User: What surface does this 63-residue minibinder cover on acyl-CoA thioesterase 2 from Alphaproteobacteria?

Target: MSAIENLLSLLSIEQISENKFKASVREYGWKRVFGGLIVAQSIIASYKTVKDKRLHSLHSYFLRAGDPNITMNYEVNTLRDGRSFAQRIISAYQDNKLIFYMIASFQKKEIGLEHQENMAHKIPDPENLKTELEILDEVFRNSPHNIKDTRQRGRAIEFRPIKPRNIAEPKNEEPSQLMWLKTSHKIDTDLILNQALLAYASDYTILDTALMPHGISIFQRDIQVASLDHSIWYHNSDFDINNWTLYSQKSPNTSGNRGFAMGSLHTQKGNLIATVAQEGMIRYMPTI

Starting binder: MSIFELLFLLAQEVKKRFPDATEEELNEIVDDLIEVLVKRGDISKKNKKKYESELKYHIENVH

Reply: It covers a hydrophobic helix face on the target, made of L136, V139 and F140, plus loops around W30, H145, E169 and F219. All structures and effects described here are model-based predictions, untested by experiment.

User: Would R17D with H58L hurt how this binder sticks?

Reply: Yes, it's predicted to hurt. In binder helix 1, D17 gives up a salt bridge to target D137 and packing on F140, reaching I147 and the K148 backbone instead. In helix 3, L58 loses histidine's hydrogen bond to the target's F219 backbone. Either swap could be responsible.

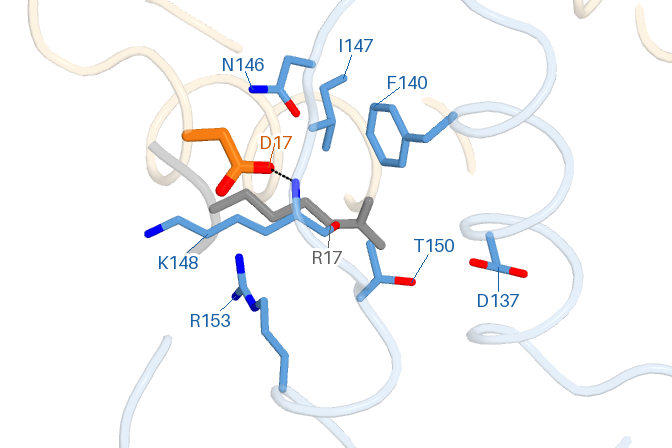
R17D near target D137, F140, I147 and K148, with the old side chain gray, the new orange and the target blue. Throughout, dashed lines are the polar contacts of just the one model drawn; the text goes by what most predictions agree on, which may be fewer bonds.

User: Does F8E improve binding?

Reply: No, predicted binding is far worse. The helix 1 phenylalanine rests against target F219, which glutamate hardly reaches. Trading an aromatic contact for a charge probably explains the drop.

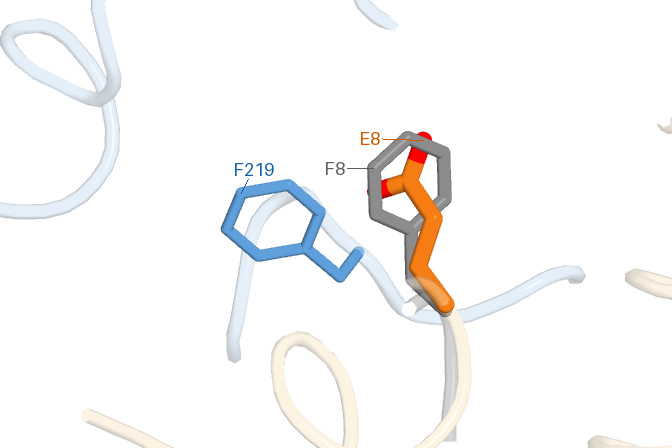
F8E beside target F219.

User: Estimate whether I3Q with Y51D improves, impairs or maintains binding.

Reply: It likely impairs it severely. Binder I3 lies against target I167 and A168, while binder Y51 hydrogen-bonds to target E169. Aspartate might repel that glutamate, but the variant can't be placed reliably, so its contacts are unknown.

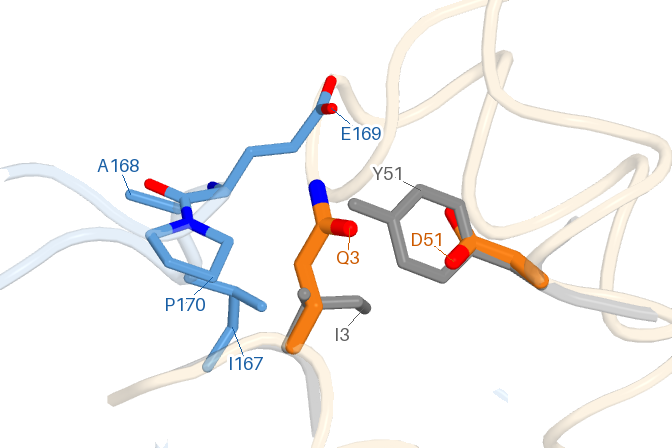
I3Q and Y51D overlaid on the earlier pose, near target I167, A168 and E169.

User: Would S44R with Y51K weaken binding?

Reply: Yes, the predicted loss is large. The binder's loop serine and helix 3 tyrosine both hydrogen-bond to target E169. Positive charges might seem suitable replacements, yet no dependable binding arrangement emerges, and neither swap can be singled out.

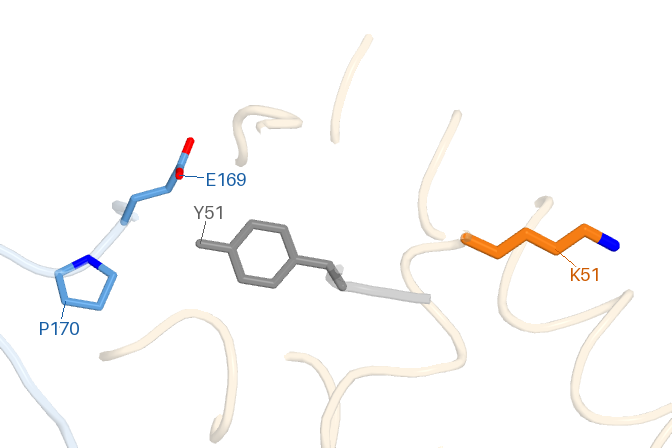
Y51K overlaid on the earlier pose, near target E169 and P170.

User: Does S2N with F4Y improve binding?

Reply: Yes, it should, and this variant becomes the running best. Where serine only grazes the target, binder N2 meets target P170 and hydrogen-bonds to S217. Binder Y4 retains the ring's contacts with target P170, S217, F219 and Q220. A closer fit here may help, though the swaps' shares are unknown.

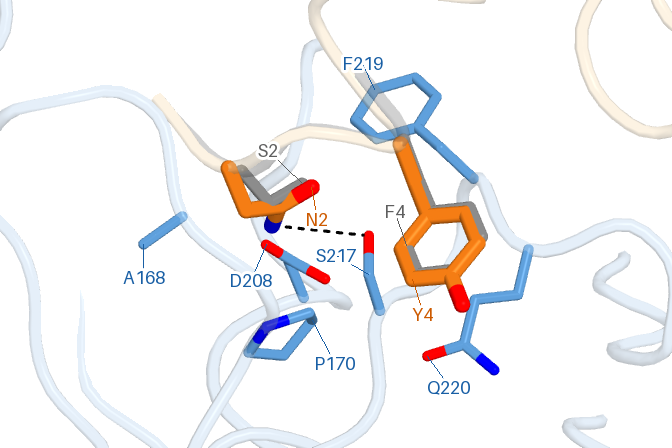
S2N and F4Y near target P170, S217, F219 and Q220.

User: What's your estimate for Y57W?

Reply: It likely maintains binding, so the running best stands. Either ring lies against target R221 from helix 3, and the larger one finds no additional partner.

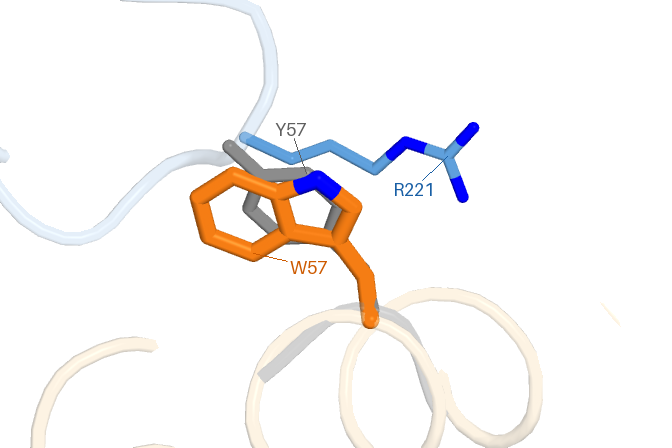
Y57W beside target R221.

User: Would Y57Q hurt?

Reply: Yes, it's expected to. Glutamine still touches target R221. Binder N61 loses contact with target K31, but that also happens with tryptophan, so the likelier explanation is that arginine prefers a flat aromatic face.

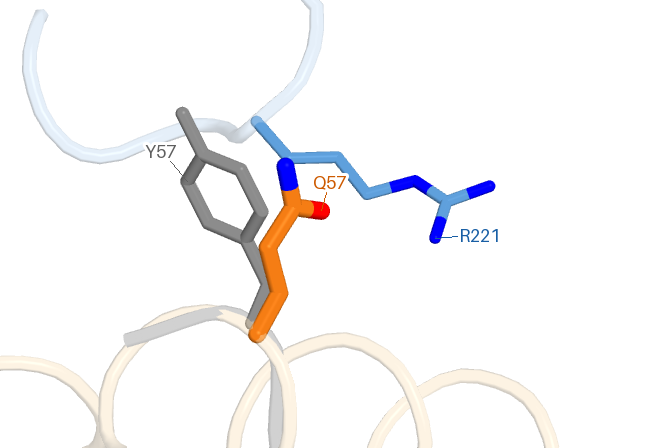
Y57Q beside target R221.

User: Does L33V with H63R improve binding?

Reply: No, modelled binding worsens. In helix 2, the shorter valine touches target V139 instead of F140, and neighboring binder residues lose packing on target H145 and S143. The binder's last residue only skims target W30 either way. Looser helix 2 packing is a plausible cause, though not isolated.

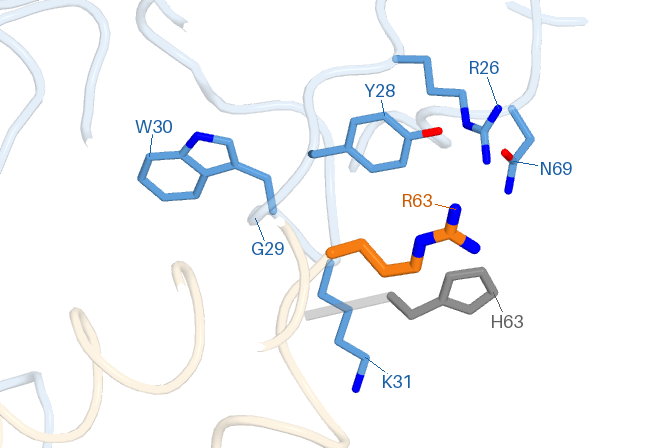
H63R near target W30 and K31.

User: How do you expect R17F with Y57W to fare?

Reply: It likely improves binding, and both swaps carry forward. Binder W57 stays against target R221. Since that swap alone is neutral, F17 probably supplies the gain. It gives up the salt bridge to target D137 but nestles against I147, Q152 and R153. It also removes a positive charge beside target R153, which now pairs with binder E13.

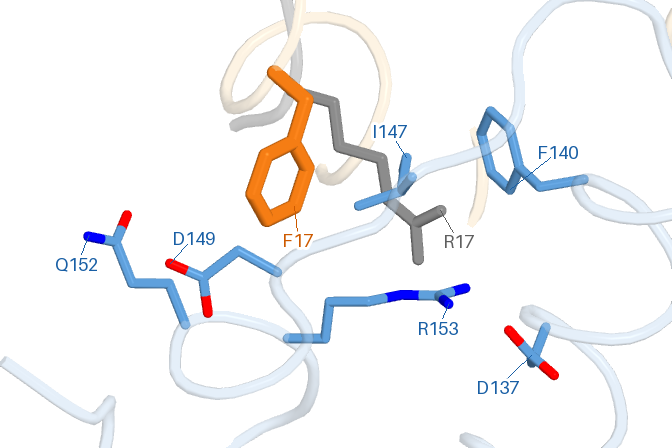
R17F among target D137, I147, Q152 and R153.

User: Would E13L with V62N hurt?

Reply: Yes, it's predicted to. Binder L13 keeps glutamate's packing on target L136, F140 and R153 but cannot form the salt bridge. In the binder's tail, N62 trades packing on target G29 for a hydrogen bond to its backbone and contacts with W30 and K31. The lost charge pair may outweigh those additions.

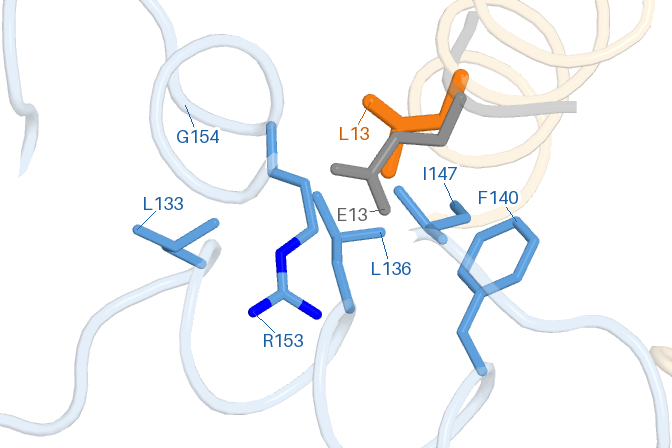
E13L near target L136, F140 and R153.

User: Does F17Q improve binding?

Reply: No, computed binding is much worse. Glutamine keeps target I147 and hydrogen-bonds to the K148 backbone, but leaves Q152 and R153. Aspartate makes that same bond, which suggests it is a poor substitute for the ring's broad packing.

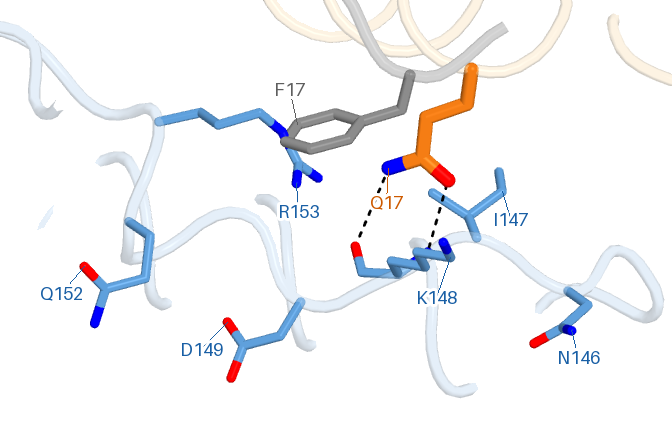
F17Q near target I147, K148, Q152 and R153.

User: Estimate the effect of H63Q.

Reply: It likely maintains binding and isn't kept. In the running best, this terminal histidine touches target P68 and hydrogen-bonds to N69. Glutamine meets target K31 and P68, apparently an even trade.

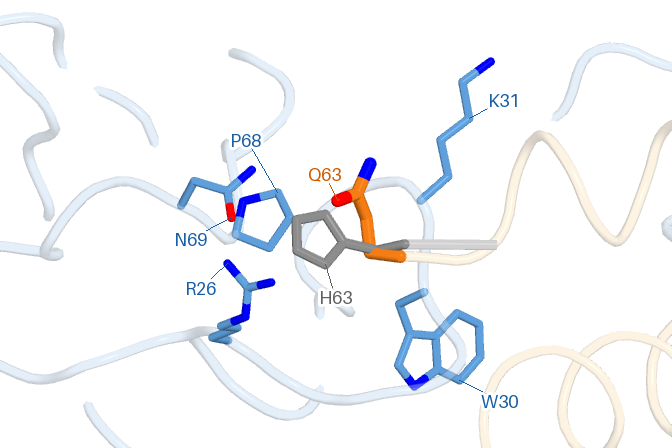
H63Q near target K31, P68 and N69.

User: Would E5M with Y51R weaken binding?

Reply: Yes, that's the prediction. Binder M5 still touches target Y204 and F219 but loses the hydrogen bond to Y204. Binder R51 replaces tyrosine's packing and hydrogen bond to target E169 with a salt bridge. Either change could carry the cost.

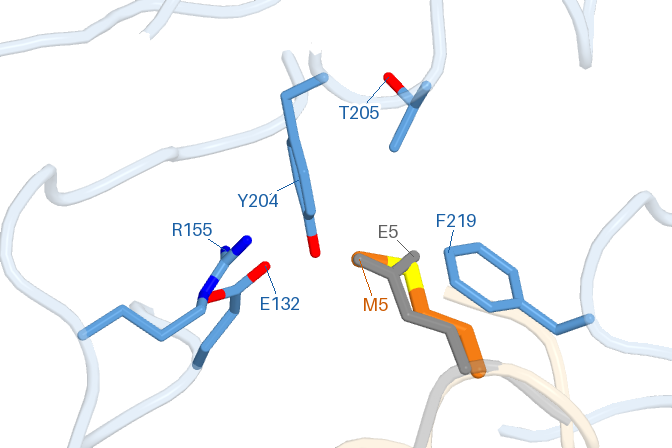
E5M near target Y204 and F219.

User: Does L9K improve binding?

Reply: No, it's predicted to be roughly neutral, so leucine stays. From helix 1, lysine preserves packing on target E132 and L136, adding a salt bridge to E132 and a hydrogen bond to Y204 while losing R155. The cost of partly burying a charge may cancel the gains.

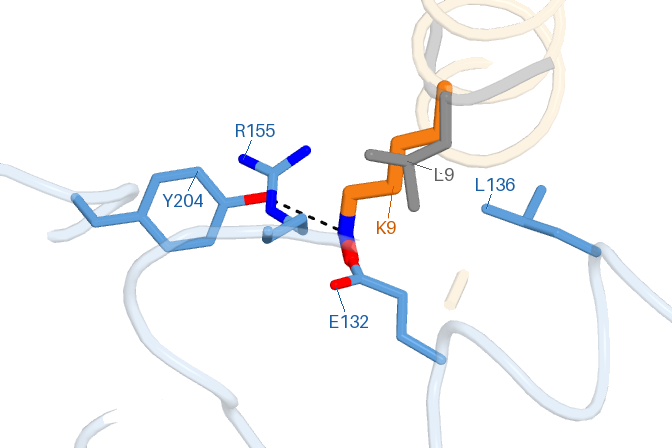
L9K among target E132, L136, R155 and Y204.

User: What's your estimate for L37Y with H58V?

Reply: It likely impairs binding greatly. Binder Y37 leaves target V139 for E132 and I167, and binder L10 loses target V139 and F140, suggesting that the bulkier residue disturbs the hydrophobic patch. Binder V58 also drops the hydrogen bond to the target's F219 backbone, so both swaps may contribute.

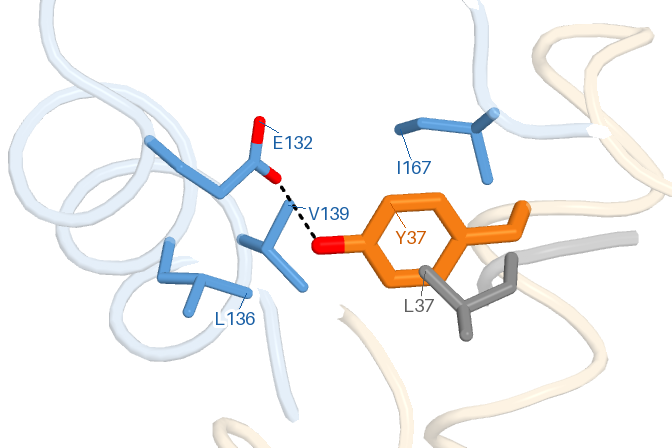
L37Y near target E132, V139 and I167.

User: Would L33G with W57E hurt?

Reply: Yes, a large loss is expected. Glycine removes the side chain covering target F140 and may destabilize helix 2, where binder D32 lets go of target H145. Binder E57 gains a salt bridge to target R221 but lacks the aromatic face.

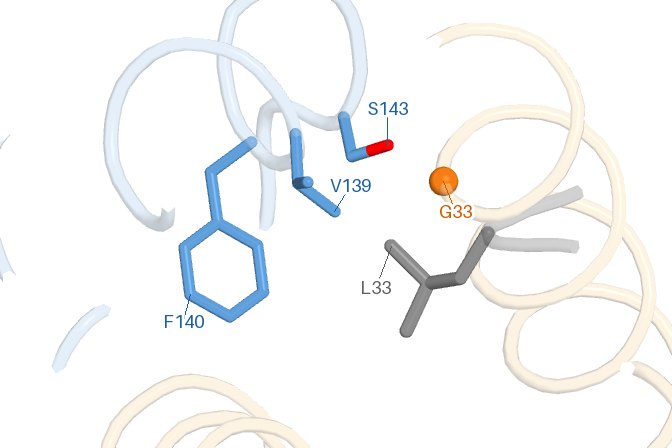
L33G near target V139, F140 and S143.

User: Does V62M improve binding?

Reply: Yes, it's predicted to, and it is kept. Valine touches only target G29, whereas the longer methionine also reaches W30. Binder W57, H58 and H63 gain interactions with target K31, so this end of the binder may sit more snugly.

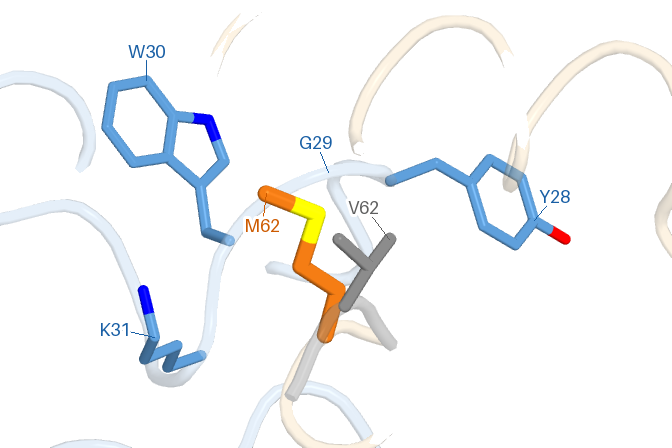
V62M near target G29, W30 and K31.

User: Which design is best overall?

Reply: The one carrying S2N, F4Y, R17F, Y57W and V62M. It is predicted to bind far better than the start, with a confidently modelled interface.

Final binder: MNIYELLFLLAQEVKKFFPDATEEELNEIVDDLIEVLVKRGDISKKNKKKYESELKWHIENMH

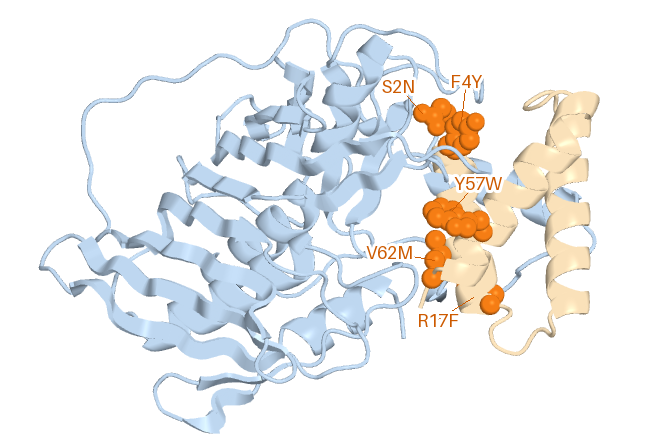
The final complex, with the target pale blue, the binder pale orange and the changed side chains as orange spheres.

User: What does this target want from a binder?

Reply: The predictions most clearly favor aromatic side chains at three binder positions: 8 against target F219, 17 against target I147, Q152 and R153, and 57 against target R221. They also favor methionine at binder 62, reaching target W30.

Evidence from paired swaps is less certain. It supports binder N2 with Y4, and leucines at 33 and 37 over target F140 and V139. It also supports keeping the polar links from binder E5, E13, Y51 and H58 to target Y204, R153, E169 and the F219 backbone, respectively.

The predictions argue against replacing those aromatic rings with polar side chains, or resizing the helix 2 leucines. An added salt bridge or hydrogen bond is no assurance of better predicted binding, especially when it costs packing.